Interviewer: The target is UPF0147 protein MMINT_16370, with this sequence: MADNSNLKQIIDVLDQLADDTSVPRNIRRGANDAKDKLLKQDEALDVKAASAIFILDELANDPNIPLHGRTLIWNIISQLEMVK

The starting antibody Fv, numbered sequentially along its heavy chain (HC) and light chain (LC), is: VH: EVQLQESGPSLVKPSQTLSLTCSVTGDSITSEGWSWIRKFPGNKLEYMGYIYTLGFTGYHPSLKSRISITRDTSKNQYYLQLNSVTTEDTATYYCASRGLEVWGAGTTVTVSS VL: DIVLTQSPATLSVTPGDSVSLSCRASQSIGDKLHWYQQKSHESPRLLIKYASELHSGIPSRFSGSGSGTDFTLSINSVETEDFGMYFCQQTKDLPLTFGGGTKLEIK

Designer: All structures and binding effects discussed here are computed predictions, not measurements.

Interviewer: Assume HC p.Arg98Tyr is introduced. Is binding predicted to drop?

Designer: Yes, it's predicted to drop. In CDR-H3, Arg98 forms a salt bridge with target Asp57 and lies against Glu58. Tyrosine yields no reliable pose, plausibly because this acidic patch loses its positive partner.

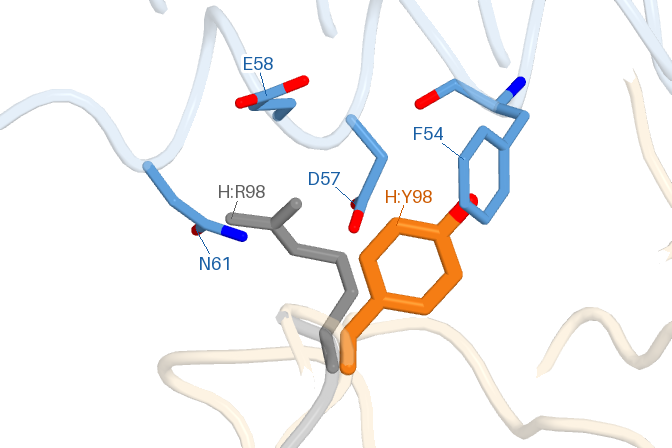
HC p.Arg98Tyr overlaid on the parent pose near target Asp57 and Glu58, with the old side chain gray, the new one orange and target residues blue. The close-ups each come from a single predicted structure, whose polar contacts are dashed; some don't hold up in repeat predictions, and the text doesn't count them.

Interviewer: Does LC p.Asp93Asn bring stronger predicted binding than the parent sequence?

Designer: Yes, stronger, so it carries forward. This CDR-L3 position trades a salt bridge with target Lys37 for a hydrogen bond, while HC Phe56 gains contact with target Ile77. A neutral amide may be cheaper to shield from water than a carboxylate.

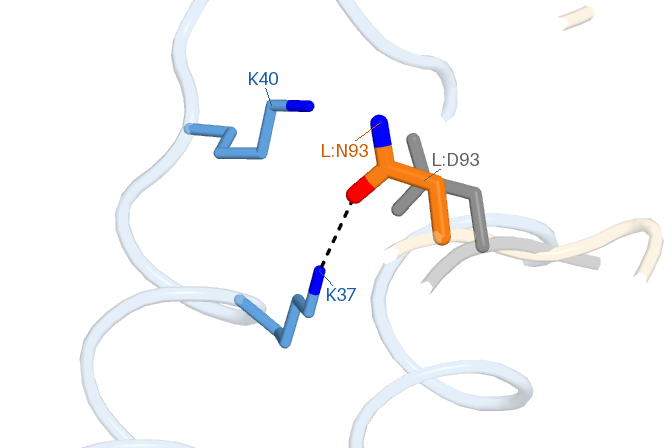
LC p.Asp93Asn beside target Lys37 and Lys40.

Interviewer: Is the modelled binder worse after LC p.Leu96Tyr?

Designer: Yes, far worse. Leu96 in CDR-L3 rests against target Phe54, whereas the tyrosine variant has no dependable pose. A rigid ring with a polar tip probably doesn't fit that space.

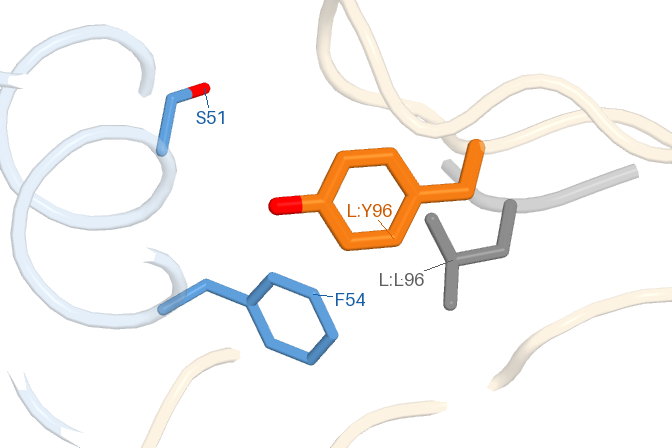
LC p.Leu96Tyr near target Ser51 and Phe54.

Interviewer: Suppose we make HC p.Leu54Val. Is binding expected to fall?

Designer: Yes, it's expected to fall. Leu54 in CDR-H2 meets the hydrophobic pair Trp74 and Ile77 on the target. With valine the placement is uncertain; its shorter, beta-branched side chain may cover them poorly.

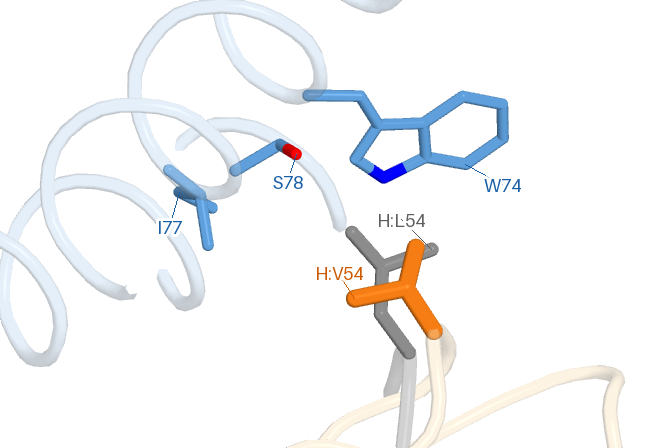
HC p.Leu54Val near target Trp74 and Ile77.

Interviewer: Does HC p.Tyr52Phe/p.Thr53Ser together with LC p.Asn93Asp strengthen predicted binding?

Designer: No, it weakens. In CDR-H2, Phe52 keeps tyrosine's contacts with target Ile53, Phe54 and Asp57. Ser53 still hydrogen-bonds to target Asn61 but loses threonine's bonds to Asp57. LC Asp93 restores the salt bridge with target Lys37, undoing the earlier favorable substitution. Either of those last two could contribute, but this step can't separate them.

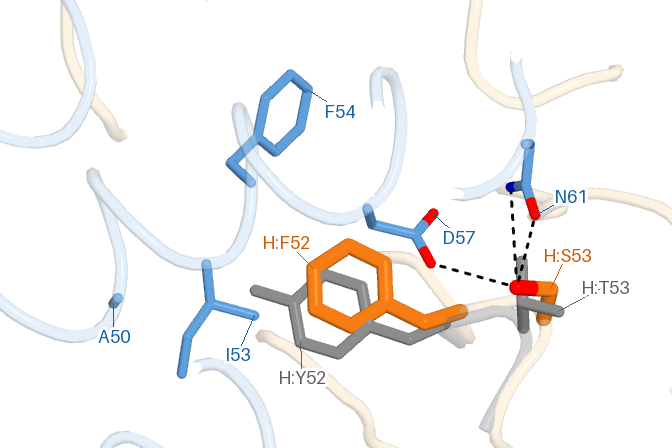
HC p.Tyr52Phe/p.Thr53Ser beside target Ile53, Phe54, Asp57 and Asn61.

Interviewer: Is HC p.Leu54Lys predicted to make a poorer binder than the parent sequence?

Designer: Yes, a much poorer one, with no trustworthy pose. Lysine brings a charge to where leucine touches target Trp74 and Ile77, and burying it on that nonpolar surface would likely be costly.

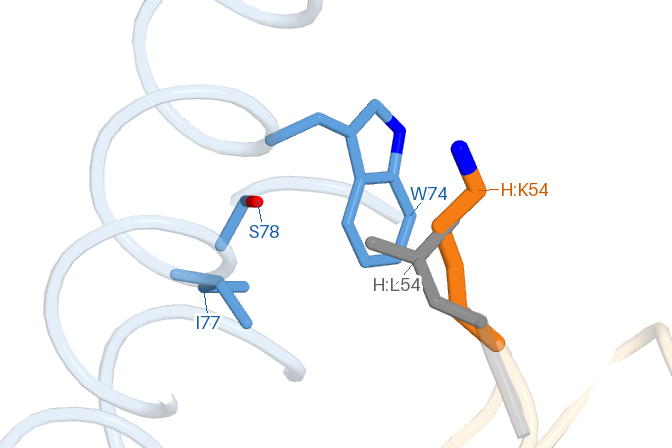
HC p.Leu54Lys near target Trp74 and Ile77.

Interviewer: Assume HC p.Gly33Trp goes in. Does predicted binding decline?

Designer: Yes, sharply. Gly33 in CDR-H1 only grazes target Asp57 and Asn61, and tryptophan leaves the complex without a credible pose. Light contact needn't mean spare room: the target may sit too close for a large side chain.

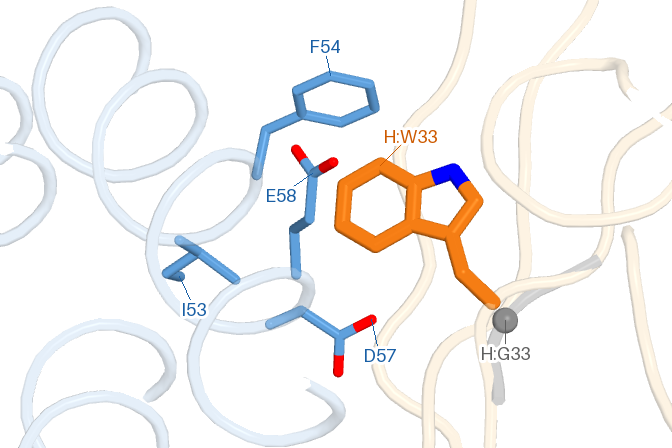
HC p.Gly33Trp overlaid on the parent pose near target Phe54, Asp57 and Glu58.

Interviewer: Does HC p.Leu54Ile give tighter binding in the model?

Designer: No, binding weakens. Isoleucine still touches target Trp74 and Ile77, but HC Arg98 loses its salt bridge with target Glu58. Branching nearer the backbone may shift the fit. Together with valine and lysine, this suggests that leucine's shape matters as well as its hydrophobicity.

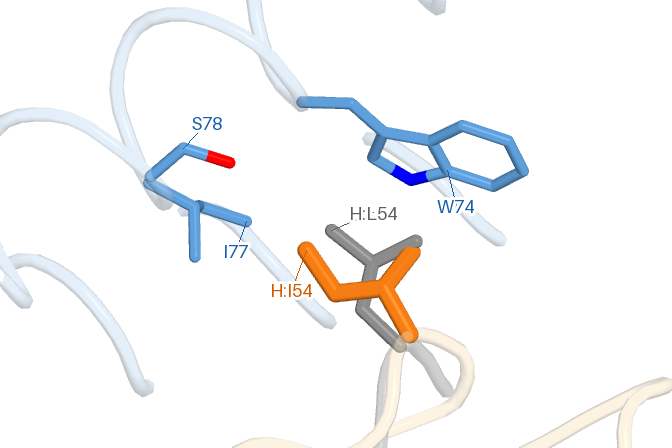
HC p.Leu54Ile beside target Trp74 and Ile77.

Interviewer: Is the predicted binder worse after HC p.Ser31Tyr/p.Tyr52Ala/p.Arg98Thr?

Designer: Yes, far worse, and its position on the target is unresolved. In the parent, Ser31 of CDR-H1 just brushes target Asn61, Tyr52 covers Ile53, Phe54 and Asp57, and Arg98 pairs with both Asp57 and Glu58. Removing packing and charge together is a plausible cause, though no single substitution can be blamed.

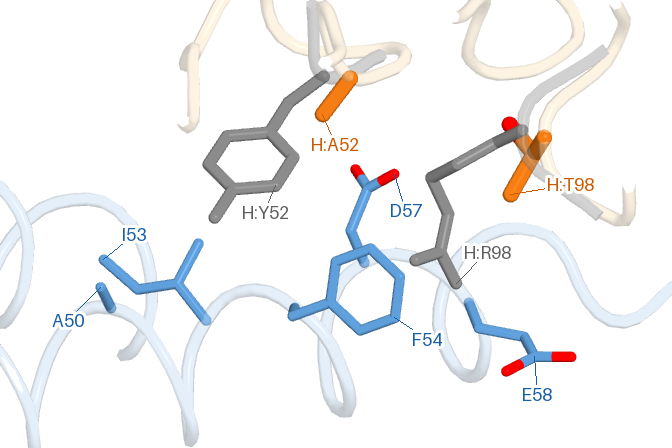
HC p.Tyr52Ala/p.Arg98Thr overlaid on the parent pose near target Ile53, Phe54, Asp57 and Glu58.

Interviewer: Say HC p.Tyr52Leu is introduced. Is binding predicted to drop?

Designer: No, it's predicted to rise greatly, and this becomes the parent sequence. Leucine touches the same target residues as tyrosine: Ile53, Phe54 and Asp57. Elsewhere, HC Leu54 loses contact with target Ile77, HC Arg98 its salt bridge with target Asp57, and LC Leu94 its contact with target Ala50. The contacts don't explain the gain; perhaps a compact aliphatic side chain sits more comfortably on this helix.

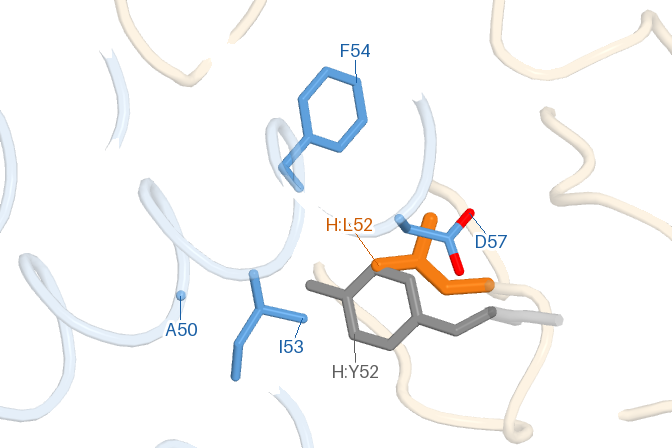
HC p.Tyr52Leu beside target Ile53, Phe54 and Asp57.

Interviewer: Does HC p.Gly33Asn improve on the parent's predicted binding?

Designer: No, it weakens greatly. Asparagine could in principle hydrogen-bond to target Asp57 or Asn61, which glycine skims, yet no convincing pose emerges. Since tryptophan also fares badly, I infer that the position needs glycine's small size or backbone freedom.

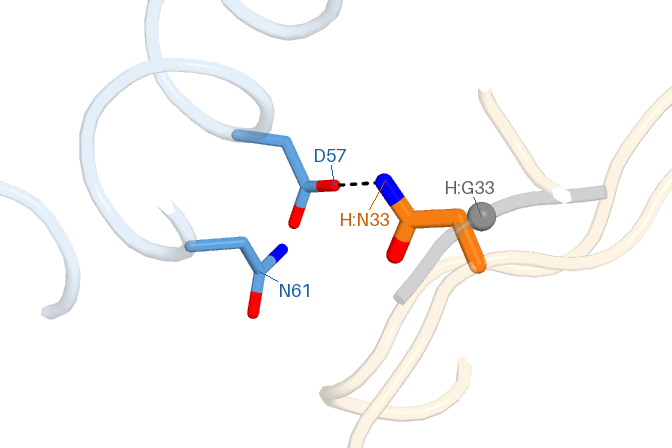
HC p.Gly33Asn near target Asp57 and Asn61.

Interviewer: Is HC p.Thr53Glu expected to leave a worse binder?

Designer: Yes, a much worse one. Thr53 hydrogen-bonds to target Asp57 and Asn61, adds a backbone bond to Asp57, and leans on Trp74. Glutamate gives no reliable pose. It probably both removes a hydrogen-bond donor and repels Asp57.

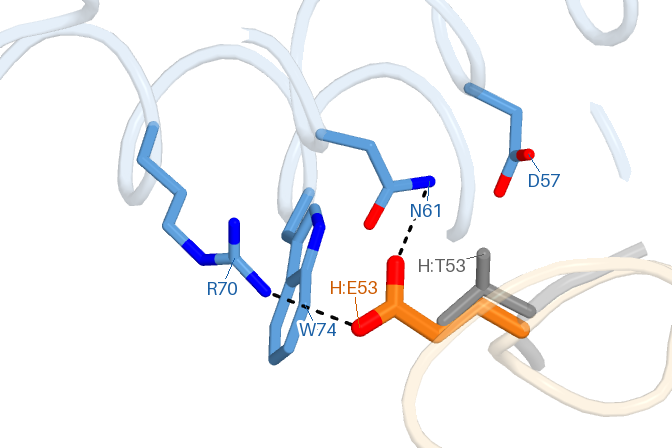
HC p.Thr53Glu near target Asp57, Asn61, Arg70 and Trp74.

Interviewer: Assume HC p.Phe56Gln/p.Arg98Lys and LC p.Leu96Ile are combined. Does computed binding fall?

Designer: Yes, it falls. In CDR-H2, Phe56 lies against target Ile77 and Glu81; glutamine gives up Ile77, touches Ile53 and hydrogen-bonds to Glu81. Lys98 retains arginine's contacts with target Phe54 and the Glu58 salt bridge, but no longer packs against Glu58. LC Ile96 still meets target Phe54. Poorer packing may outweigh the new hydrogen bond, although the individual effects are unknown.

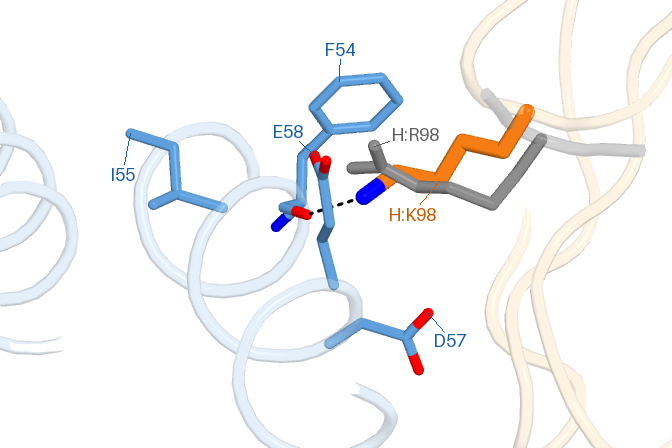
HC p.Arg98Lys beside target Phe54, Asp57 and Glu58.

Interviewer: Does LC p.Leu96Met bring about stronger predicted binding?

Designer: No, binding weakens. Methionine keeps the contact with target Phe54, and LC Leu94 gains one with target Ser51, so lost contacts aren't the explanation. A flexible chain may cost more to hold in place or match the ring less snugly than leucine.

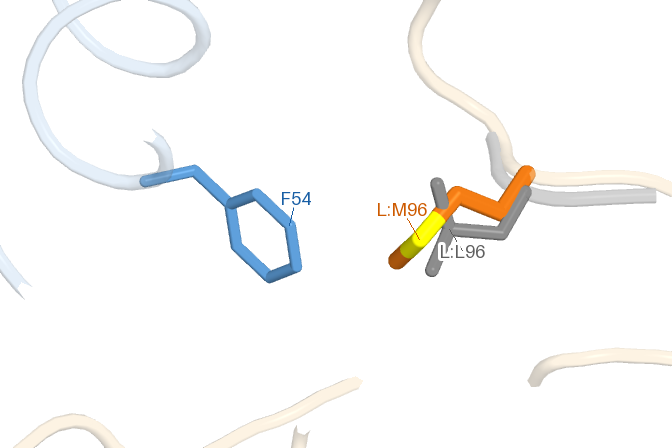
LC p.Leu96Met beside target Phe54.

Interviewer: On the current parent sequence, does HC p.Arg98Tyr make the modelled binder worse?

Designer: Yes, far worse. Arg98 now hydrogen-bonds to the backbone of target Phe54, packs against Phe54 and Glu58, and forms a salt bridge with Glu58. Tyrosine again has no dependable pose, suggesting that a ring can't replace the long, positive side chain in either background.

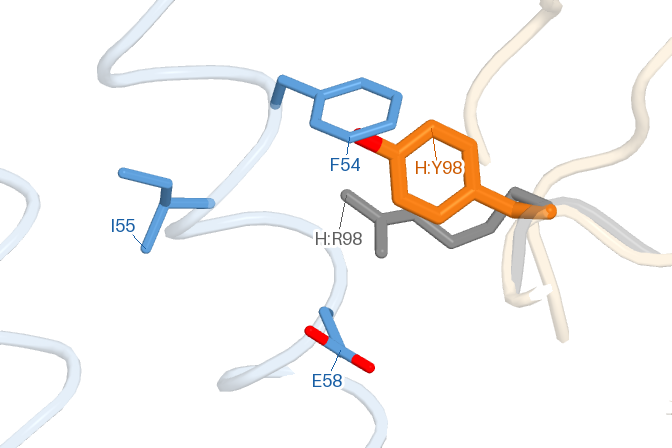
HC p.Arg98Tyr overlaid on the parent pose near target Phe54, Ile55 and Glu58.

Interviewer: Suppose we add HC p.Glu32Arg/p.Gly99Ser and LC p.His55Phe. Is binding predicted to drop?

Designer: No, it's predicted to rise, and all three carry forward. Ser99 in CDR-H3 hydrogen-bonds to target Glu58, where glycine has no stable contact, and HC Arg98 switches its salt bridge from Glu58 to Asp57. Both acids now have a partner. Arg32 in CDR-H1 only grazes target Asn61, as glutamate does, though its charge may suit the acidic surroundings. LC position 55, in CDR-L2, makes no lasting target contact either way. The credit belongs to the set.

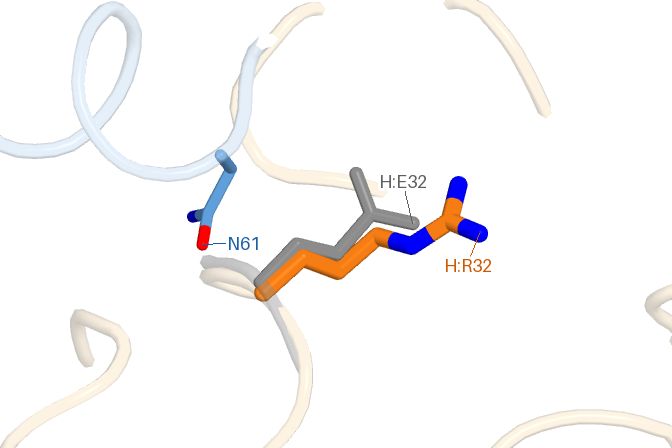
HC p.Glu32Arg near target Asn61.

Interviewer: Does HC p.Ser31Pro/p.Leu52Lys with LC p.Leu94Ile strengthen binding in the model?

Designer: No, it weakens greatly, and no credible pose remains. In the parent, HC Ser31 brushes target Asn61, HC Leu52 covers target Ile53, Phe54 and Asp57, and LC Leu94 in CDR-L3 touches target Phe54. Lysine could bury a charge, proline could distort CDR-H1, and isoleucine could alter the packing, but their effects can't be disentangled.

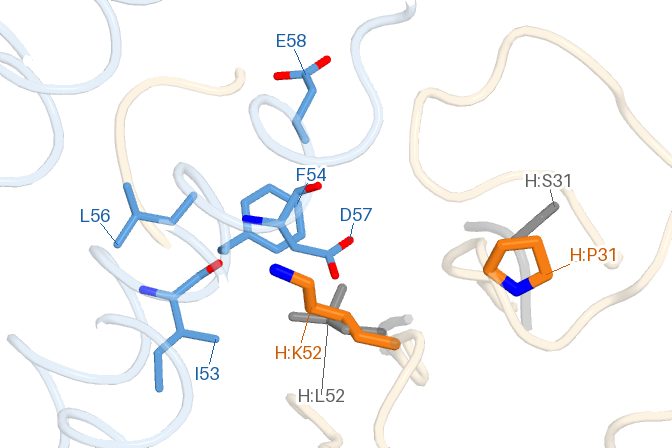
HC p.Ser31Pro/p.Leu52Lys overlaid on the parent pose near target Ile53, Phe54 and Asp57.

Interviewer: Is the binder predicted to be worse after LC p.Lys92Gln?

Designer: No, it's predicted to bind about the same, so the parent keeps lysine. This CDR-L3 residue hydrogen-bonds to target Lys37 through its backbone, which glutamine does too. That may be why the side chain matters little.

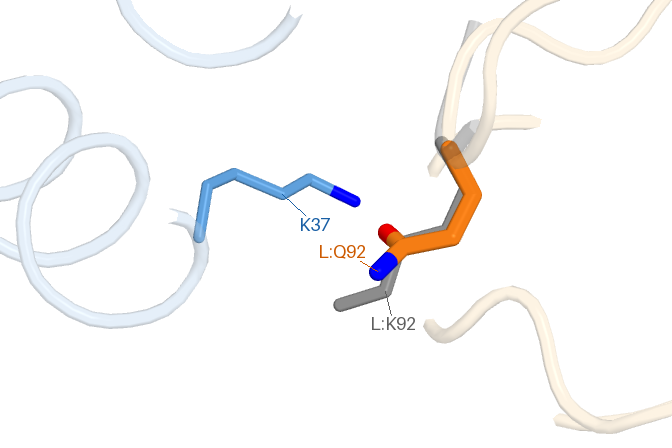
LC p.Lys92Gln beside target Lys37.

Interviewer: Which design comes out best overall?

Designer: The one carrying HC p.Glu32Arg/p.Tyr52Leu/p.Gly99Ser and LC p.His55Phe/p.Asp93Asn. It has a confidently modelled interface and is predicted to bind far better than the starting antibody.

Its sequence is: VH: EVQLQESGPSLVKPSQTLSLTCSVTGDSITSRGWSWIRKFPGNKLEYMGYILTLGFTGYHPSLKSRISITRDTSKNQYYLQLNSVTTEDTATYYCASRSLEVWGAGTTVTVSS VL: DIVLTQSPATLSVTPGDSVSLSCRASQSIGDKLHWYQQKSHESPRLLIKYASELFSGIPSRFSGSGSGTDFTLSINSVETEDFGMYFCQQTKNLPLTFGGGTKLEIK

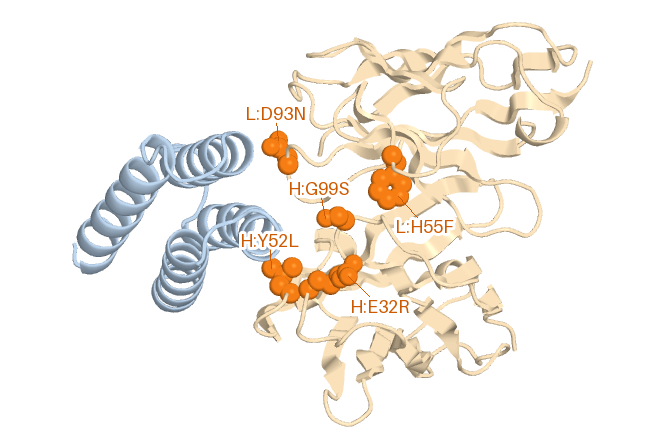
The whole final complex, with the target pale blue, the binder pale orange and side chains that differ from the start as orange spheres.

Interviewer: What does this target want from a binder?

Designer: The predictions favor well-fitted hydrophobic side chains on its helices. Target Phe54 is central, surrounded by HC Tyr50, Leu52 and Arg98 and LC Leu94 and Leu96. Leucine is preferred over tyrosine at HC 52, and over tyrosine or methionine at LC 96. Alongside, HC Leu54 covers target Trp74, and HC Phe56 covers target Ile77 and Glu81.

For target Asp57, Glu58 and Asn61, the predictions favor positive charge and small hydrogen-bond donors: HC Arg98 and Thr53, with Ser99 as part of a beneficial combination. At target Lys37, neutral LC Asn93 is preferred over aspartate, while LC 92 accepts lysine or glutamine. LC Lys32 pairs with target Asp33, though no step tests it.

They argue against adding a side chain at HC Gly33, an acid at HC 53, charge or beta-branching at HC 54, and tyrosine at HC 98. Throughout, fit appears to matter more than simply adding contacts.